Student: Here are the two sequences.

The target, the bacterial addiction module toxin RelE: MRVFKNKWFARWARLEDVTDSALLQTAAEIVAGQVEADLGGCLFKKRLAREGSGKRSGYRVLIGYKKPKAERIVFLYAFAKNVRANISDKEVEALSLVAEAFVAATDAQVSLLLKEGSIVEVQHHE

The starting design, a 64-residue minibinder: MTREEKMEFEKAAFRRLSLKSKKKMLVVVEMMLDNGGFALDPEDRKFLEELKEFMEKEIEKEEQ

This is the structural model for those sequences.
Amino acid sequence: MRVFKNKWFARWARLEDVTDSALLQTAAEIVAGQVEADLGGCLFKKRLAREGSGKRSGYRVLIGYKKPKAERIVFLYAFAKNVRANISDKEVEALSLVAEAFVAATDAQVSLLLKEGSIVEVQHHE
Amino acid sequence: MTREEKMEFEKAAFRRLSLKSKKKMLVVVEMMLDNGGFALDPEDRKFLEELKEFMEKEIEKEEQ
């Protein structure tokens, strides 16, 4: 299974000190069915613990992934709960379009996205 | 790719979308620009703002 983040998410993760190791752990949990919500259209929402924060705060991440074949996972969007309470139905529909497109992409299309810097592959080790 | 080449690539891809998909992609760009998503550096933000303006105009034209 390959794990990716889009350019926006990569910059978000850097600014919030969310490591590739944390994203790999999060991806493993998602594949095991540990998600906050299945939003439909290959889109999932998951809690991500914030460093120094307990249950009272944290991030929400939006992920494109197709069960049961975990060939690819992509991190698409994130927010801190203290910035916004939730994602709207319109935003779910929009992110679902992106998630479905990524899941259905050919290996050549994924390679093009990597080459142009639209996505970044999450490293398998720290 | 230059910034101009990337912008033209994105515009061409957007033009090929259905009206319904165009509206959804506009929402995605709006989400990326949302102040809750302060992940963008100034250059990326400006790029997305220009792309958003193009998207809005294309949708408006298609709805006429």

Where do they meet?

Tutor: Every structure and outcome here is a computer prediction, with no lab measurement behind it. The binder's second helix lies against the target's E91, E93, A94, L95, L97 and V98 and reaches its strand residue Y77. The following loop and third helix meet another target helix, which carries K7, W8, R11, W12 and E16. Each design is compared with the incumbent, the best so far.

Student: Which way does affinity move with R to K at position 16 of the binder?

Tutor: Nowhere; it is predicted to stay put. Neither side chain at this first-helix position holds a contact with the target, and the charge is conserved. The starting design remains the incumbent.

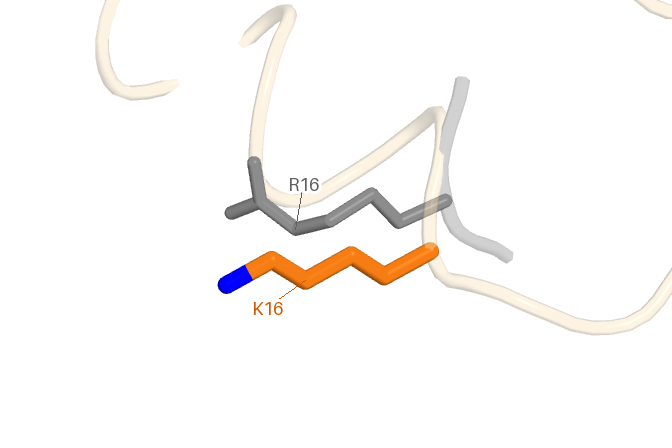
R to K at position 16, with no target residue near enough to draw; close-ups show old side chains in gray, new ones in orange and target residues in blue. Here and below, any dashes link polar atoms that lie close in one sampled model; the text follows the consensus of the predictions, so the two can differ.

Student: Give me a call on F to R at position 38: keep, cut, or indifferent?

Tutor: Keep; predicted binding improves greatly. In the binder's loop, phenylalanine rests against the target's E16. Arginine forms a salt bridge with that glutamate and lies against L15, plausibly because it offers both a positive tip and a long hydrocarbon stem. This becomes the incumbent.

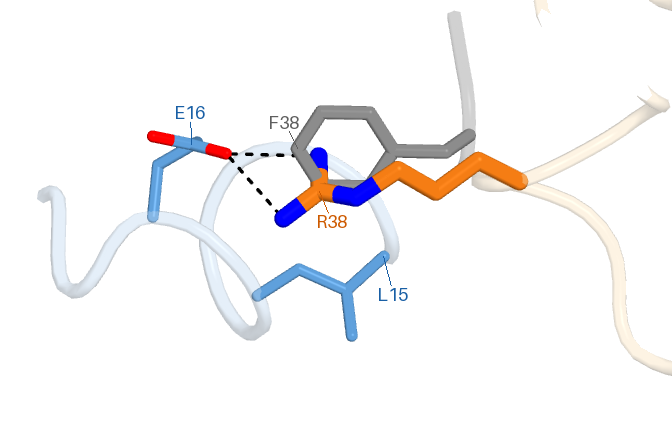
F to R at position 38, with target residues L15 and E16.

Student: Would A to E at position 39 help or hurt?

Tutor: Hurt, in the model. The loop's alanine nestles against the target's W8 and W12, whereas glutamate only grazes L15. The binder shifts, and its L40 also leaves W8. A larger, charged group probably fits poorly against those rings, so A39 stays.

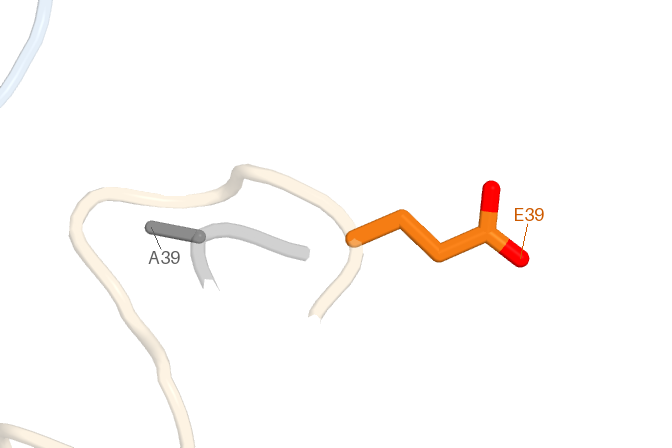
A to E at position 39, the old binder overlaid on the new pose, with no target residue near enough to draw.

Student: Should I prioritize a design with S to T at position 21, M to Q at 31, R to Q at 38 and A to L at 39?

Tutor: No; predicted binding falls steeply, and the model finds no reliable placement. The incumbent's M31 sits among the target's Y77, I87, E91 and L95, its R38 pairs with E16, and its A39 meets the tryptophans, while S21 only brushes L97. Several contacts are at risk together, so no one substitution can be blamed.

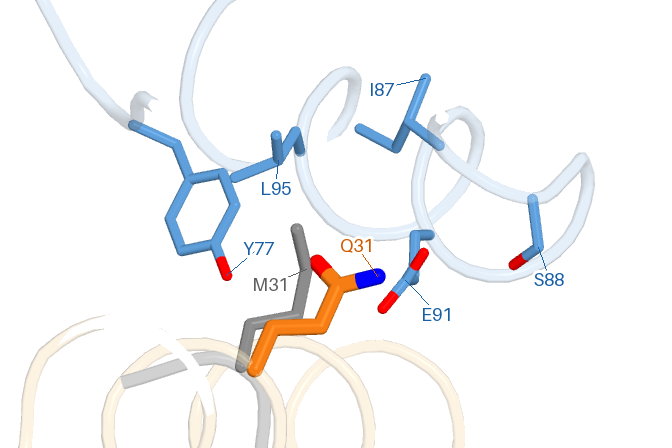
M to Q at position 31, overlaid on the earlier pose, with target residues Y77, I87, S88, E91 and L95.

Student: Where does affinity go with M to I at position 32?

Tutor: Sharply downward, by prediction. The second-helix methionine touches the target's W8 and makes a backbone hydrogen bond to it. Isoleucine touches W8 and Y77 but lacks that bond, and the binder's D34 loses its salt bridge to the target's R84. Branching close to the backbone may be awkward here.

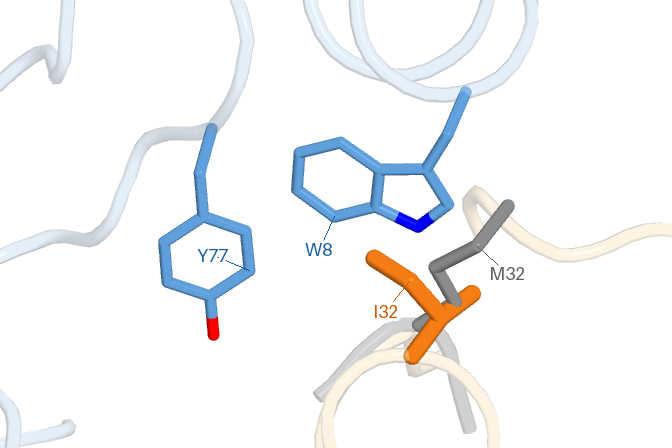
M to I at position 32, with target residues W8 and Y77.

Student: What is your call on K to M at position 24, D to V at 34, N to Q at 35 and A to R at 39?

Tutor: Cut; computed binding is far worse, with no dependable docked arrangement. The incumbent's K24 lies along the target's E93, A94 and L97, and its N35 skims V83. Valine cannot replace D34's salt bridge, and arginine may crowd the tryptophans beside position 39, but neither explanation is tested separately.

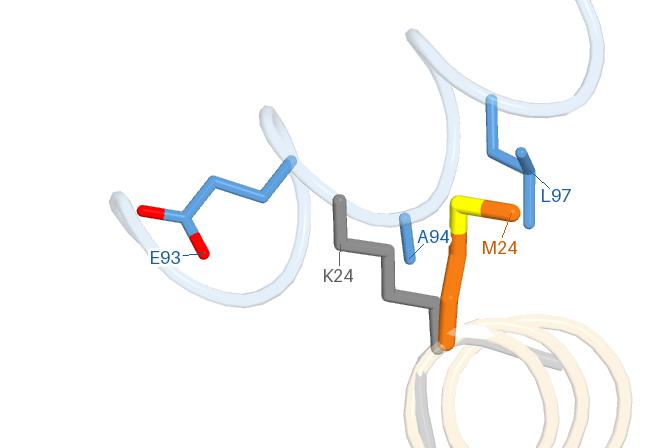
K to M at position 24, overlaid on the earlier pose, with target residues E93, A94 and L97.

Student: Would S to G at position 21, R to P at 38, L to G at 40 and I to L at 59 help or hurt?

Tutor: Hurt badly, the model says. Proline gives up the salt bridge to the target's E16, and glycine at 40 loses W8. The binder shifts, taking its A39 off both tryptophans. Contacts at 21 and 59 stay marginal or absent, so the loop is the likelier cause, though that is an inference.

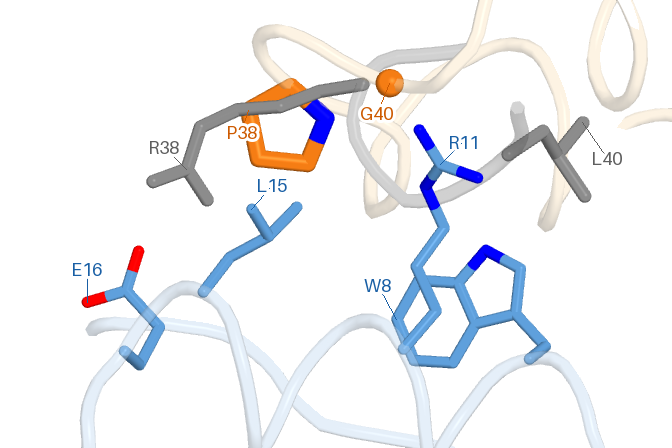
R to P at position 38 and L to G at 40, with target residues W8, R11, L15 and E16.

Student: Should I prioritize M to N at position 32?

Tutor: No particular reason; predicted binding is about unchanged. Asparagine still touches the target's W8, without the backbone hydrogen bond, so losing that bond cannot alone explain the isoleucine result. The binder shifts: its A39 and L40 leave the tryptophans while its M1 and F9 reach the target's E116, perhaps in compensation. The incumbent stands.

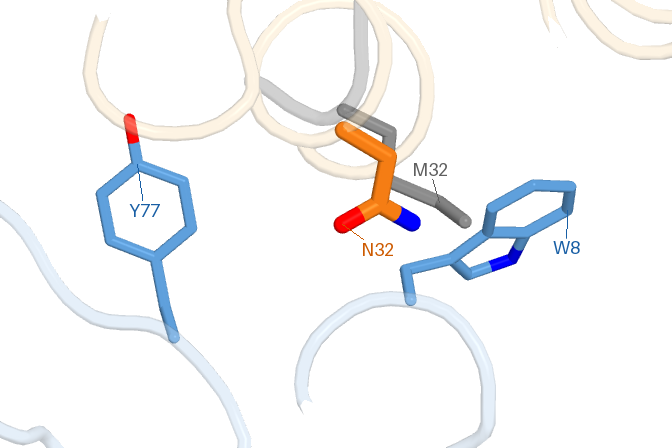
M to N at position 32, with target residues W8 and Y77.

Student: Which way does affinity move with K to Y at position 6, F to L at 9, V to I at 27 and M to N at 32?

Tutor: Upward, in the prediction. The incumbent's K6 and F9, in the first helix, have no lasting contacts. Now Y6 lies against the target's K7 and hydrogen-bonds to S118, and L9 meets E116. I27 keeps the target's E91 and A94 but not K90, and N32 stays on W8. The binder shifts, its A39 leaving the tryptophans while its D34 and the backbone of G36 hydrogen-bond to the target's Y77. The credit belongs to the set, and all four carry forward in the new incumbent.

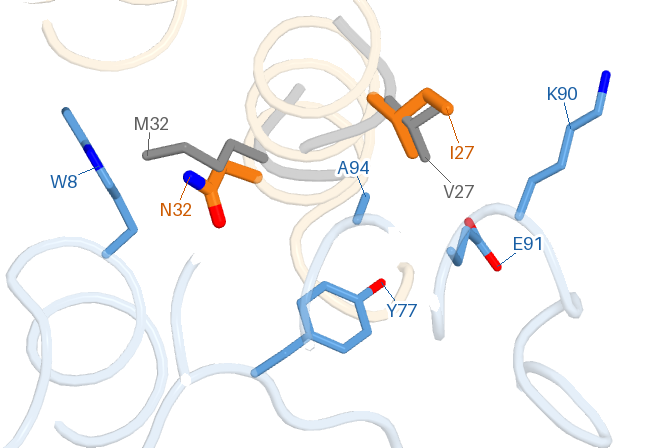
V to I at position 27 and M to N at 32, with target residues W8, Y77, K90, E91 and A94.

Student: Keep, cut, or indifferent on R to F at position 3, Y to E at 6, S to D at 21 and I to V at 27?

Tutor: Indifferent; modelled binding is flat. F3 removes a positive charge near the target's R11, and E6 trades tyrosine's contacts for a salt bridge with K7. D21 settles against the target's L97, and V27 regains K90. These could be small effects or offsetting ones, and none carries forward.

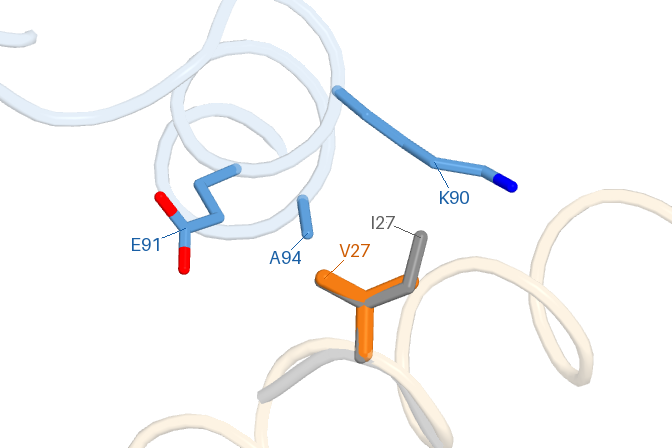
I to V at position 27, with target residues K90, E91 and A94.

Student: Does M to F at position 31 help or hurt?

Tutor: It is predicted to hurt. Phenylalanine touches the target's Y77, E91 and L95, as methionine does, and adds A94, but the binder adopts a different pose. A rigid ring may not fit where a flexible chain does.

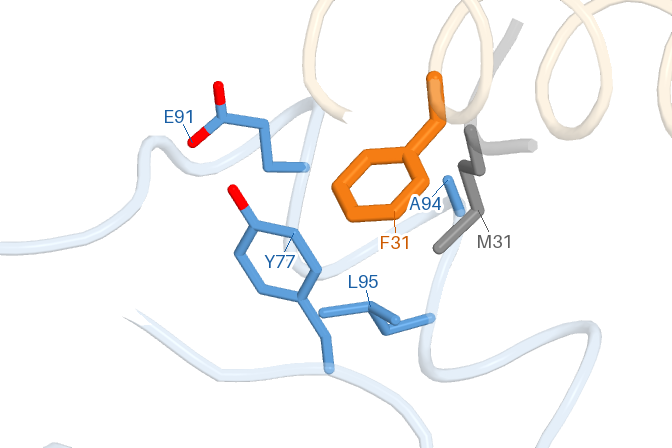
M to F at position 31, the old binder overlaid on the new pose, with target residues Y77, E91, A94 and L95.

Student: Is D to Q at position 41 worth prioritizing?

Tutor: Not especially; expected binding is about the same. This loop aspartate pairs with the target's R11 in the starting design, but in the incumbent it only skims R14 and L15. Glutamine also skims L15, so the charge seems dispensable in this pose.

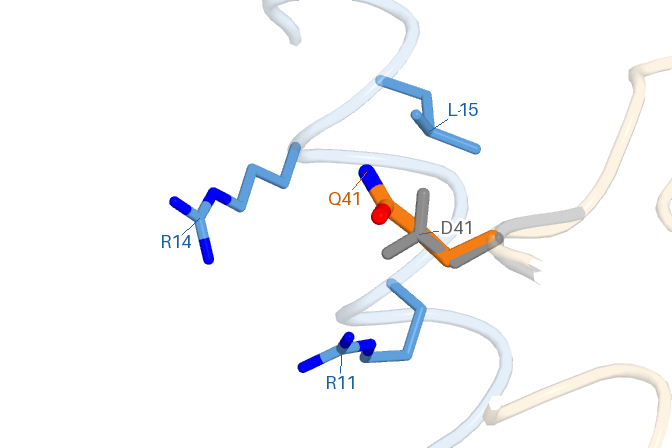
D to Q at position 41, with target residues R11, R14 and L15.

Student: What happens to affinity with M to A at position 31?

Tutor: It drops steeply in the model, which can no longer place the binder with assurance. Alanine is presumably too short to fill the space among the target's Y77, E91 and L95. Together with the phenylalanine result, this suggests the site needs both length and flexibility.

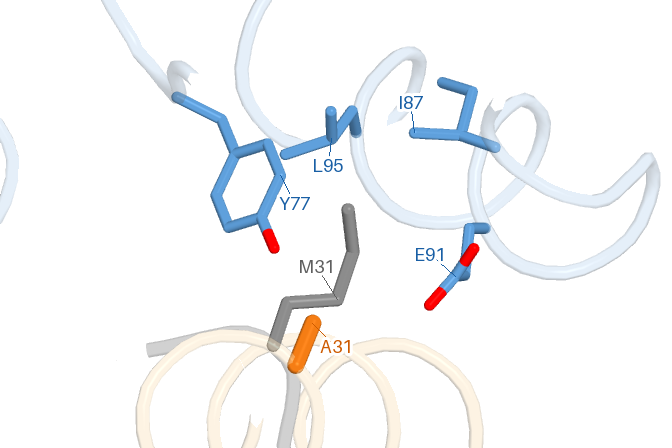
M to A at position 31, overlaid on the earlier pose, with target residues Y77, I87, E91 and L95.

Student: Your call on G to L at position 36?

Tutor: Cut; predicted binding is much worse. The loop glycine makes a backbone hydrogen bond to the target's Y77. Leucine instead meets W8, R11 and W12, while the binder loses its D34 bond to Y77 and its R38 salt bridge to E16. Glycine probably permits a close approach or turn that a bulky side chain disrupts.

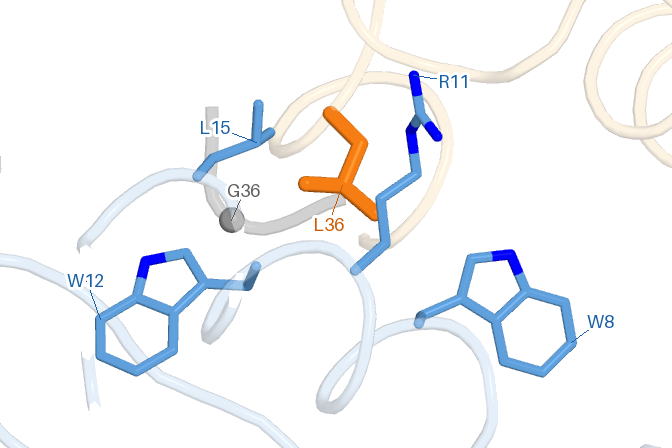
G to L at position 36, the old binder overlaid on the new pose, with target residues W8, R11, W12 and L15.

Student: Would R to F at position 38 help or hurt?

Tutor: Neither, really, as computed. The salt bridge goes, but the ring now lies among the target's W12, E16, Y59, F79 and A80, whereas in the starting design it reaches only E16. That broader packing may make up for the charge, so arginine's advantage seems to depend on the pose. The incumbent keeps R38.

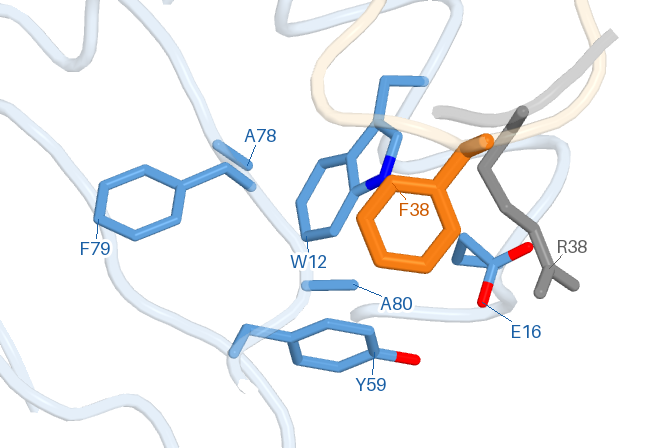
R to F at position 38, with target residues W12, E16, Y59, A78, F79 and A80.

Student: Should I prioritize N to D at position 32?

Tutor: No; predicted binding falls a long way. Aspartate keeps the contact with the target's W8 and even adds a backbone hydrogen bond. However, the binder's Y6, L9 and D34 lose contacts with the target's K7, E116 and Y77, respectively. The two side chains are similar in shape, so the likely problem is a negative charge partly buried against tryptophan.

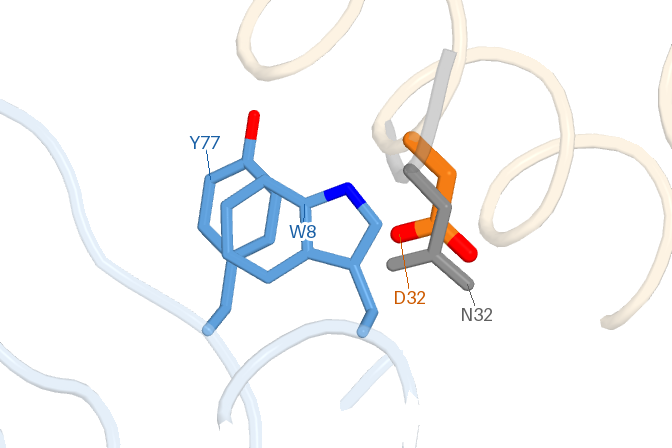
N to D at position 32, with target residues W8 and Y77.

Student: Which direction does affinity take with A to V at position 39?

Tutor: Neither; the prediction holds level. In this pose, alanine and valine both just brush the target's L15. With the tryptophans no longer in contact, there seems to be room for a little more bulk.

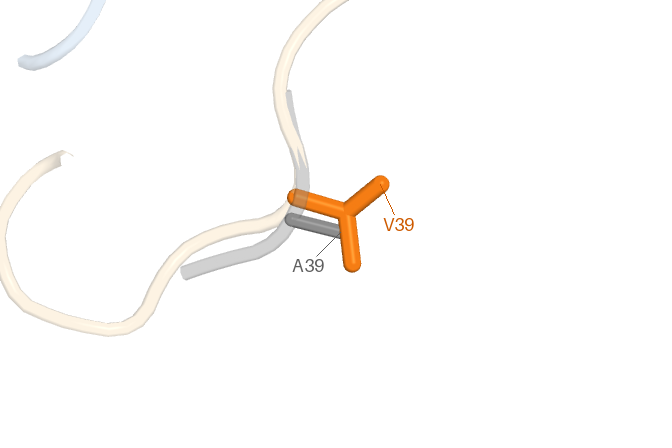
A to V at position 39, with no target residue near enough to draw.

Student: Keep, cut, or indifferent on Y to D at position 6?

Tutor: Indifferent; computed binding is flat. Aspartate replaces tyrosine's packing against the target's K7 and hydrogen bond to S118 with a salt bridge to K7. Either seems a workable way to meet that lysine, and Y6 stays.

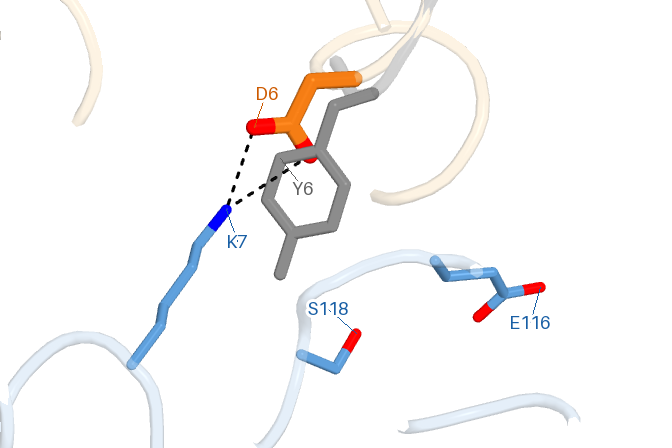
Y to D at position 6, with target residues K7, E116 and S118.

Student: Would V to A at position 28 help or hurt?

Tutor: Hurt, by prediction. The second-helix valine sits against the target's A94, which alanine hardly reaches. Removing two methyl groups probably leaves a gap, and the binder's new contacts with the target's K90 and E93 do not make up for it.

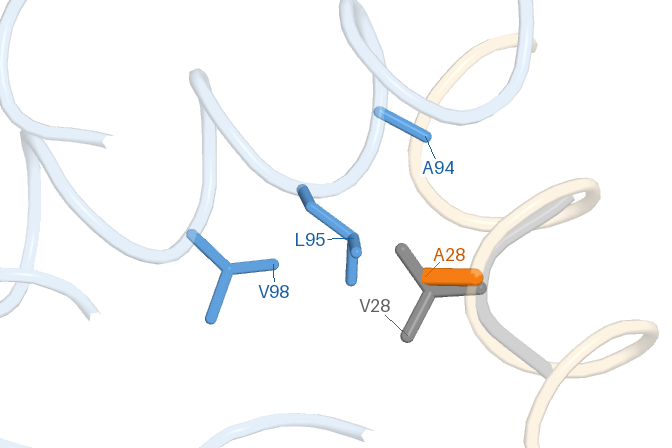
V to A at position 28, with target residues A94, L95 and V98.

Student: Which design is best overall?

Tutor: The one with K to Y at position 6, F to L at 9, V to I at 27, M to N at 32 and F to R at 38. It is predicted to bind far better than the starting design, and the model is confident of its interface.

Its sequence: MTREEYMELEKAAFRRLSLKSKKKMLIVVEMNLDNGGRALDPEDRKFLEELKEFMEKEIEKEEQ

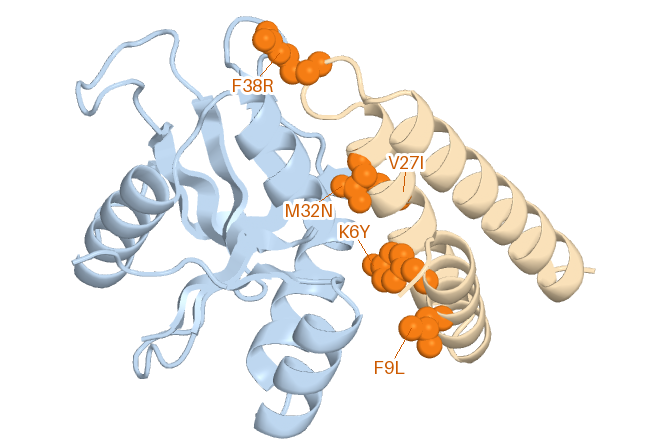
The final complex, with the target pale blue, the binder pale orange and side chains that differ from the start as orange spheres.

Student: So what does this target want from a binder?

Tutor: The predictions favor a well-fitted second helix, with flexible methionine at 31 against the target's Y77, E91 and L95, and valine at 28 against A94. Binder positions 24, 25 and 27 extend that packing. At 32, they favor methionine or neutral asparagine beside the target's W8, which the binder's D44, F47 and L48 also cover.

Around the loop, they favor glycine at 36 and a design retaining D34, which engages the target's Y77 and R84. Position 38 suits arginine paired with the target's E16, or phenylalanine where the pose lets it pack broadly. Binder positions 6, 16 and 41 tolerate the substitutions tried.

They disfavor alanine at 28 or 31, phenylalanine at 31, isoleucine or aspartate at 32, leucine at 36, and glutamate at 39 when that position faces the tryptophans.